The target is mouse 5-formyltetrahydrofolate cyclo-ligase.

Target sequence: AAVTVNSAKRGLRAELKQRLRALSAEERLRQSLLLTQKVIAHNQYQNSKRISIFLSMQDEVETEVIIKDIFKQGKICFIPRYQFQSNHMDMVRLTSSEEIALLPKTSWNIHQPGEGDVREEALSTGGLDLIFLPGLGFDKDGNRLGRGKGYYDTYLKRCVQHQEVKPYTMALAFKEQICPQIPVDEHDMKVDEVLYEDSPAS

Starting minibinder: SEEERFRREVRRMIRQSMKFLREIIKDADDEDRPMFEELLGMLENLLEALESADEEGMKEIRKQILDIFYNVAPMQS

Backbone model:
Amino acid sequence: AAVTVNSAKRGLRAELKQRLRALSAEERLRQSLLLTQKVIAHNQYQNSKRISIFLSMQDEVETEVIIKDIFKQGKICFIPRYQFQSNHMDMVRLTSSEEIALLPKTSWNIHQPGEGDVREEALSTGGLDLIFLPGLGFDKDGNRLGRGKGYYDTYLKRCVQHQEVKPYTMALAFKEQICPQIPVDEHDMKVDEVLYEDSPAS
Amino acid sequence: SEEERFRREVRRMIRQSMKFLREIIKDADDEDRPMFEELLGMLENLLEALESADEEGMKEIRKQILDIFYNVAPMQS
Repeated sequence: AAVTVNSAKRGLRAELKQRLRALSAEERLRQSLLLTQKVIAHNQYQNSKRISIFLSMQDEVETEVIIKDIFKQGKICFIPRYQFQSNHMDMVRLTSSEEIALLPKTSWNIHQPGEGDVREEALSTGGLDLIFLPGLGFDKDGNRLGRGKGYYDTYLKRCVQHQEVKPYTMALAFKEQICPQIPVDEHDMKVDEVLYEDSPAS
Repeated sequence: SEEERFRREVRRMIRQSMKFLREIIKDADDEDRPMFEELLGMLENLLEALESADEEGMKEIRKQILDIFYNVAPMQS
């Protein structure tokens, strides 16, 4: 059973990566701007103060405009920092959208605060109201297929253990990432909502 | 010595990164696997180079190990 789920996940990841490679930069931008509008109008976003958000890889919904709005609205922004040697990820504070360009840049253009850069971590300073998640695929029940290491699943479990009120989880997806059914196992965490072009209004 | 302690630390980092990549390669699809295998090869070369590196060489090796990891980790999220 577990081997069968892992085989199904592997196959679906390959299919989803192929769909993502087929998206033009223009189409990725179009959907990202539409989703940005949905986020800014969303009640959960409007009512959230402490927010974590990913810095987009090329095959992910672009988050730059959402990040700018987070600061414009006076909200507190956190971004992922991956820990060497583990499936551990933290959410660390970003102080302005302009700061992103000053962060160390990998050869793949992923920005992350460097080792030794001391920053406020969300869980140690009050937790999170809203977490934006990426992924390879999603279904309409809120199941998420990630890239294989469970970084977000592990982080969400930590949030539940550390916070009295669970953060709201919102996935940002291109419509091509929506699947009829995502294979799941006991360790997978659902998201509360998946936003895509045809998703219902908040 | 401080130099030998630092070399052991960097060696540990390389070996841990190699283990991380081997796990990824095991499950990678055909289109992604060559990239990860190339990165693994780079780590193997860094491991060999480490044994004759001076302090500045070890600092540069450590920087390259972290660069590889931070490129790969987001791709696995």

All structures and binding outcomes here are computed predictions, not measurements.

## Variant 1: M13Y/L66H

Binder M13 (helix 1) and L66 (helix 3) both rest against target F84. With M13Y/L66H, the predicted outcome is a steep decline in binding. The variant cannot be placed reliably. Bulkier, more polar side chains probably disrupt the hydrophobic cradle around F84, though either edit could be responsible. The starting design remains the current lead.

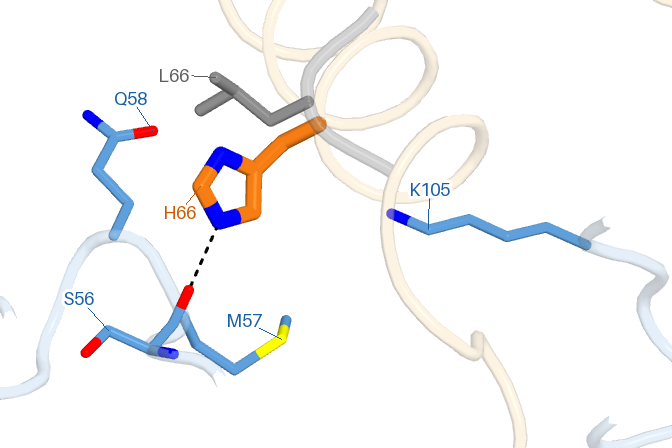
L66H near target S56, M57, Q58 and K105, with the old binder overlaid on the new pose (old side chain gray, new orange, target blue). Throughout, dashed lines are the polar contacts of just the one model drawn; a bond that most other predictions lack is treated as absent in the text.

## Variant 2: E23D/N71S

Binder E23 (helix 1) forms a salt bridge with target K149, while N71 (helix 3) hydrogen-bonds along the target's T106–W108 loop. By the model's reckoning, E23D/N71S binds more strongly, and it becomes the current lead. D23 only grazes K149, S71 still holds T106 and W108, and binder Y70 gains contact with target F84. The thinner contacts at the edited sites don't explain the gain.

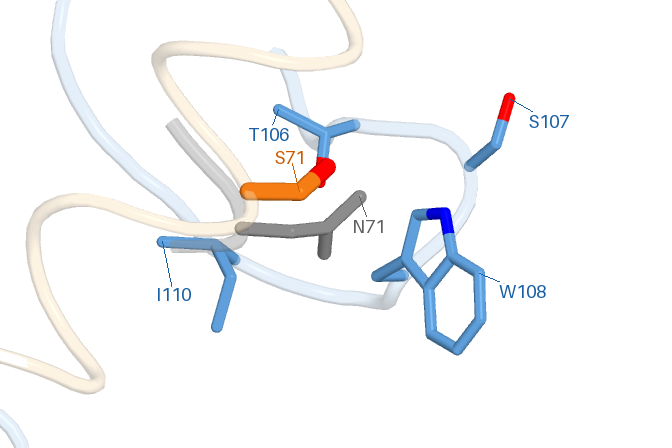
N71S beside target T106, S107, W108 and I110.

## Variant 3: Q16S/Y70V/A73Y

Binder Q16 (helix 1) touches target Q85. On helix 3, Y70 meets target Y82 and F84, and A73 also meets Y82. Applying Q16S/Y70V/A73Y yields a far looser predicted binder, so it is dropped. No trustworthy pose emerges. Shrinking positions 16 and 70 may remove useful contact, and tyrosine may crowd position 73.

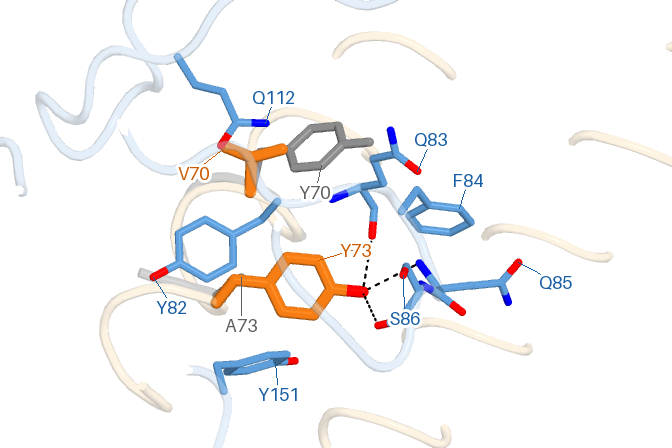
A73Y and Y70V with target Y82, F84, Q112 and Y151.

## Variant 4: S17A

Binder S17, on helix 1, hydrogen-bonds to target Q85. Edited by S17A, the binder is expected to bind more strongly, making this the current lead. A17 sits against target F84, and binder Q16 now touches F84 and bonds to the backbone of F84 and Q85. Alanine favors helices and likely suits this aromatic neighbor better than a hydroxyl does.

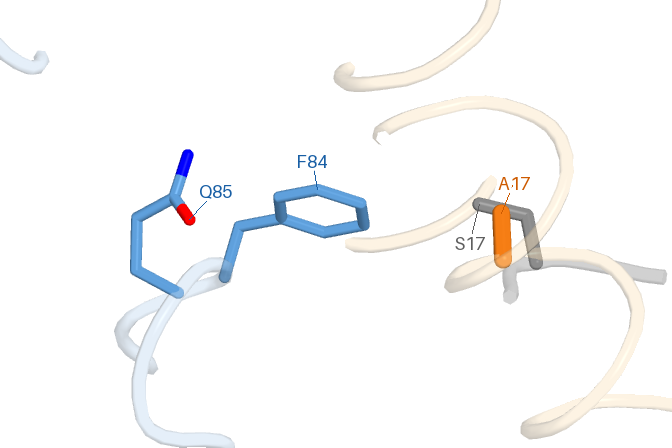
S17A beside target F84 and Q85.

## Variant 5: I68L

Binder I68, on helix 3, just brushes target W108. The edit is I68L, and the computed outcome is essentially no change, so the current lead stays. L68 has no lasting target contact, suggesting a peripheral position.

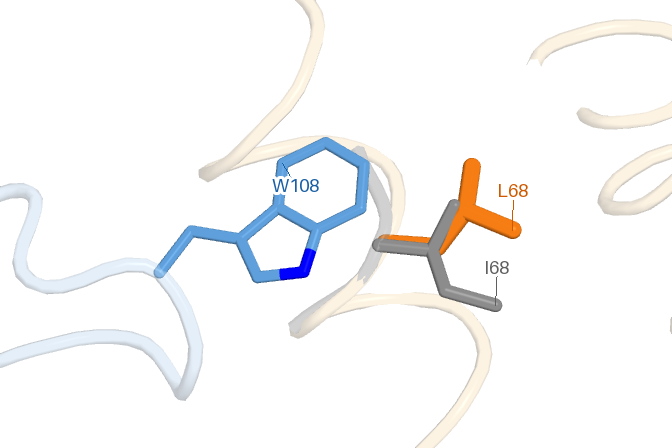
I68L near target W108.

## Variant 6: E31Y/S71N

Binder loop residue E31 pairs with target R21, and S71 contacts target T106 and W108. The model rates E31Y/S71N weaker than the current lead, and it is set aside. Y31 lies against R21 without a salt bridge, binder D29 loses its bridge to target K17, and N71 bonds to target S107. Lost charge pairing is a plausible cause, but this variant cannot separate the edits.

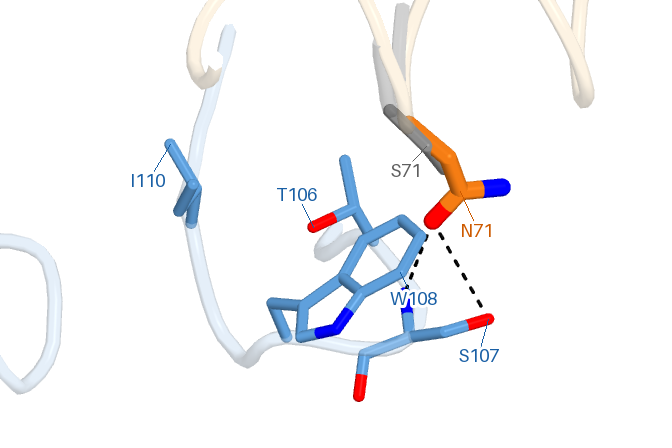
S71N with target T106, S107, W108 and I110.

## Variant 7: S71N

Binder S71 hydrogen-bonds to target T106 and leans on W108. S71N alone yields a predicted binder on a par with the current lead, which stays. N71 adds bonds to target S107 and the W108 backbone without evident benefit. This points to E31Y as the likelier problem in variant 6.

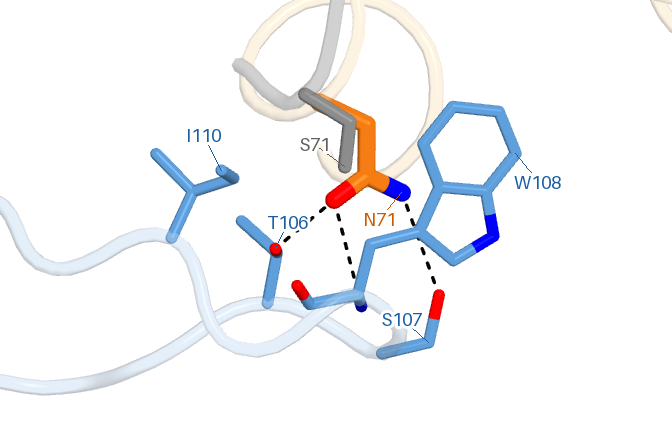
S71N against target T106, S107, W108 and I110.

## Variant 8: P74V/Q76T

Late in helix 3, binder P74 touches target Y82 and I110, and Q76 shares a backbone hydrogen bond with target K149. Given P74V/Q76T, the binder should bind about as strongly, according to the model, and neither edit is kept. V74 also reaches target M57, and T76 bonds to target G148 and K149. Those bonds run between backbones, which may explain why position 76 tolerates the swap.

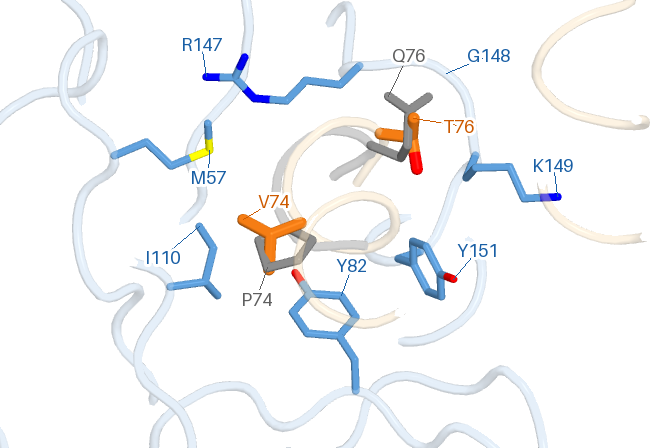
Q76T and P74V with target M57, Y82, I110, G148 and K149.

## Variant 9: P74V

Binder P74, nestled against target Y82 and I110, now takes P74V alone. The predicted outcome is no real change, and the current lead stands. Valine again adds target M57, but binder F69 loses touch with Y82, so gains and losses may cancel.

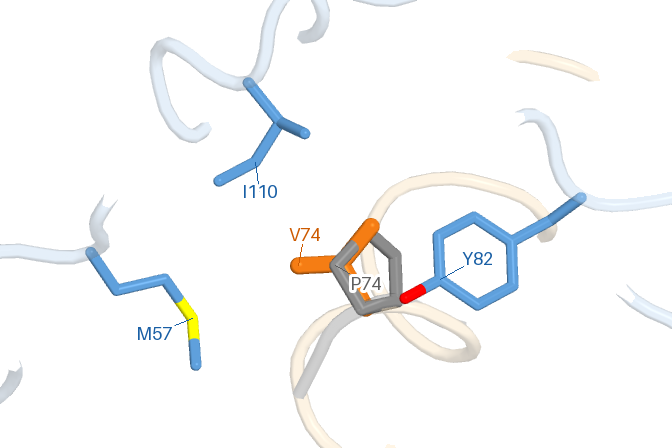
P74V among target M57, Y82 and I110.

## Variant 10: E31Y/M35K/Q64M

Binder E31 bridges to target R21, while M35 (helix 2) and Q64 (helix 3) have no persistent target partner. By the model's estimate, E31Y/M35K/Q64M roughly matches the current lead, and it is not adopted. Y31 rests on R21, while K35 and M64 remain unengaged. Binder D29 switches its salt bridge from target K17 to R21, perhaps covering for the missing glutamate.

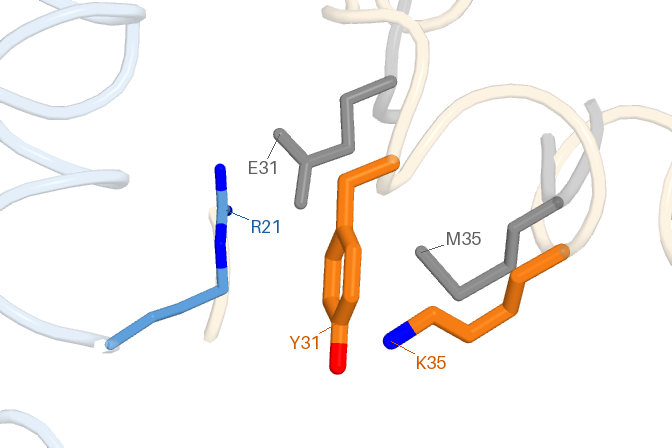
E31Y and M35K with target R21.

## Variant 11: D67L

Binder D67, on helix 3, touches target T106 and hydrogen-bonds to the side chain and backbone of target S107. D67L yields a looser binder in the prediction and is discarded. L67 merely skims T106. Leucine's side chain cannot accept hydrogen bonds, so losing the S107 anchor is the likely cost.

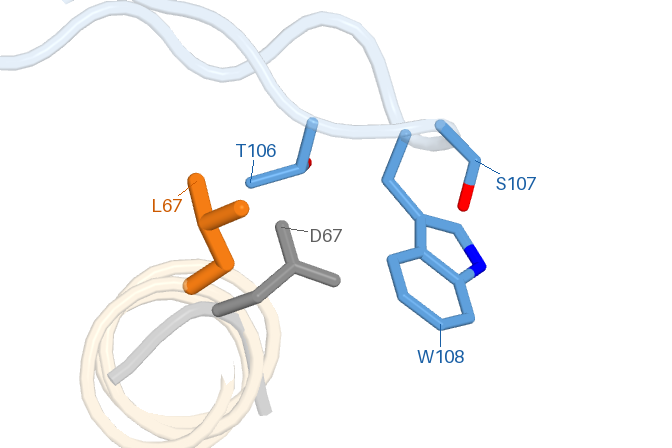
D67L beside target T106, S107 and W108.

## Variant 12: Q16M

Binder Q16 hydrogen-bonds to the backbone of target F84 and Q85. With the Q16M edit, the binder is expected to bind less strongly, so glutamine stays. M16 simply lies against Q85. Methionine is similar in length but lacks the amide, which suggests that polar bonding matters here.

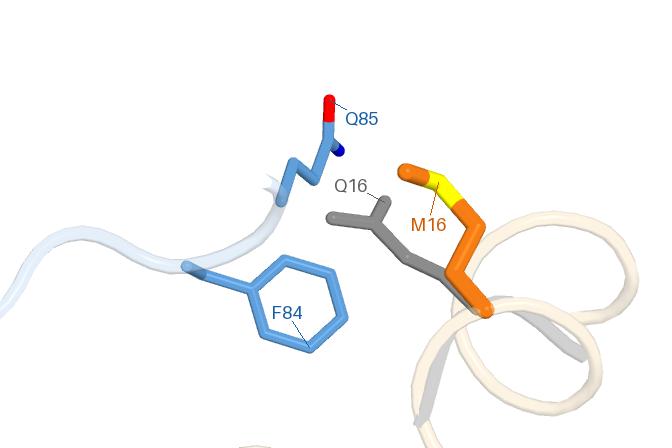
Q16M beside target F84 and Q85.

## Variant 13: D32W/M75Y/S77W

Binder D32 (helix 2) pairs with target K17, and M75 (helix 3) grazes target M57, W108 and R147. The binder's terminal S77 bonds to target Y82, R144 and R147. The edits are D32W/M75Y/S77W, and the computed outcome is a severe decline, leaving the current lead in place. No dependable pose is found. Large aromatics may overcrowd the binder's C-terminal end, and position 32 loses its charge, but no edit can be singled out.

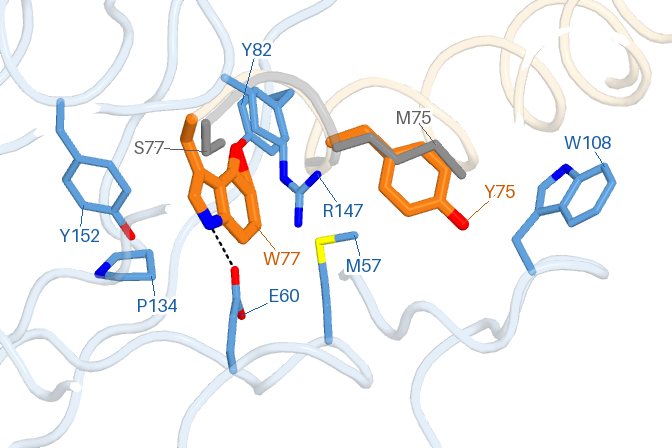
S77W and M75Y with target M57, Y82, W108, R147 and Y152.

## Variant 14: S71N/P74V/M75A

Binder S71 contacts target T106 and W108, P74 meets target Y82 and I110, and M75 brushes target M57, W108 and R147. The model judges S71N/P74V/M75A the stronger binder, and it becomes the current lead. N71 adds a bond to target S107, V74 reaches M57, and A75 makes only glancing contact.

S71N and P74V are each neutral alone, so the gain may come from trimming a flexible methionine or from the combination. M75A is not tested separately.

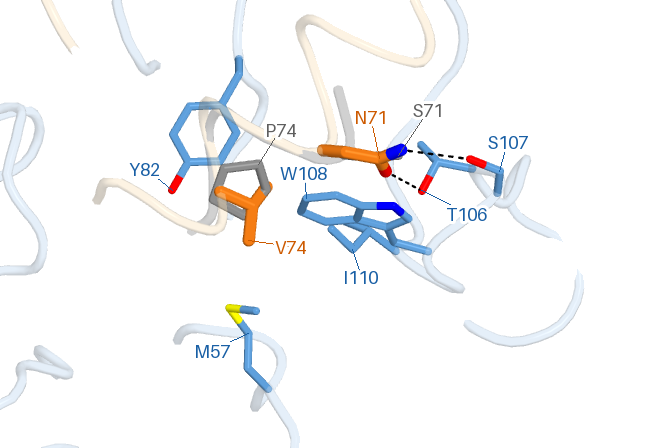
S71N and P74V with target M57, Y82, T106, S107, W108 and I110.

## Variant 15: E31Y

Binder E31 still pairs with target R21. E31Y, applied alone, yields a slightly looser predicted binder and is not kept. Y31 touches R21 without the salt bridge, and binder D29 again loses target K17. Together with variants 6 and 10, this suggests a modest, context-dependent preference for an acid here.

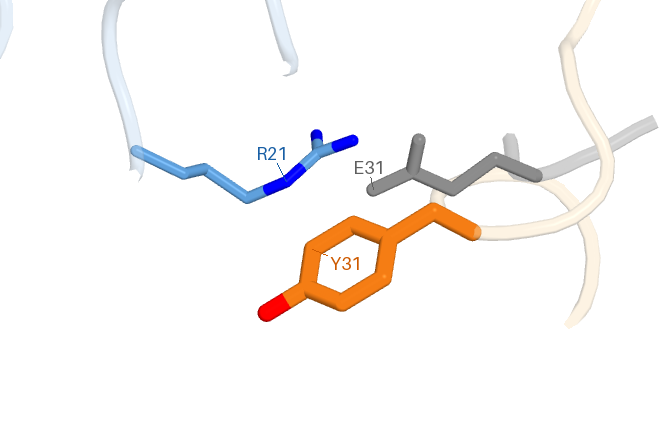
E31Y beside target R21.

## What this target wants

The best design overall carries S17A/E23D/P74V/M75A, with position 71 back at asparagine, and is predicted to bind far better than the start.

Final sequence: SEEERFRREVRRMIRQAMKFLRDIIKDADDEDRPMFEELLGMLENLLEALESADEEGMKEIRKQILDIFYNVAVAQS

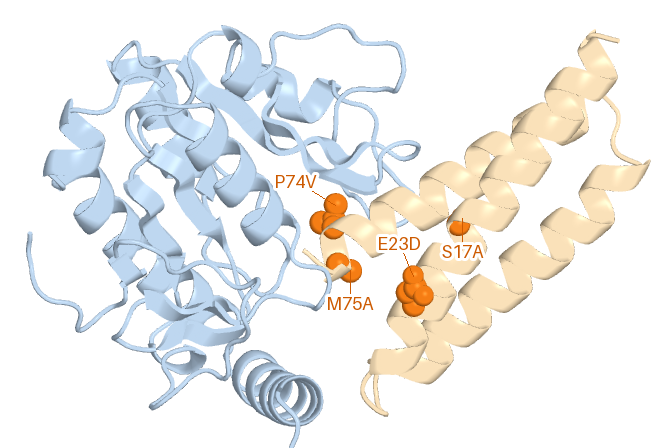
The final complex, with the target pale blue, the binder pale orange and side chains that differ from the start as orange spheres.

The predictions favor a nonpolar cradle for target F84, built from binder M13, A17, I65, L66 and F69. Beside it, binder F69, A73 and V74 cover target Y82. Compact side chains appear to suit binder positions 73, 74, 75 and 77.

They also favor hydrogen-bonding side chains along the target's loops: binder Q16 for the F84–Q85 backbone, D67 for target S107, and asparagine or serine at 71 for target T106. Acidic binder residues D27, D29, E31 and D32 complement target R10, K17 and R21.

Avoid hydrophobic replacements for binder Q16 and D67, and be wary of removing charge from the acidic patch. The largest predicted losses all come from combined edits that put new aromatic rings beside target F84 or Y82.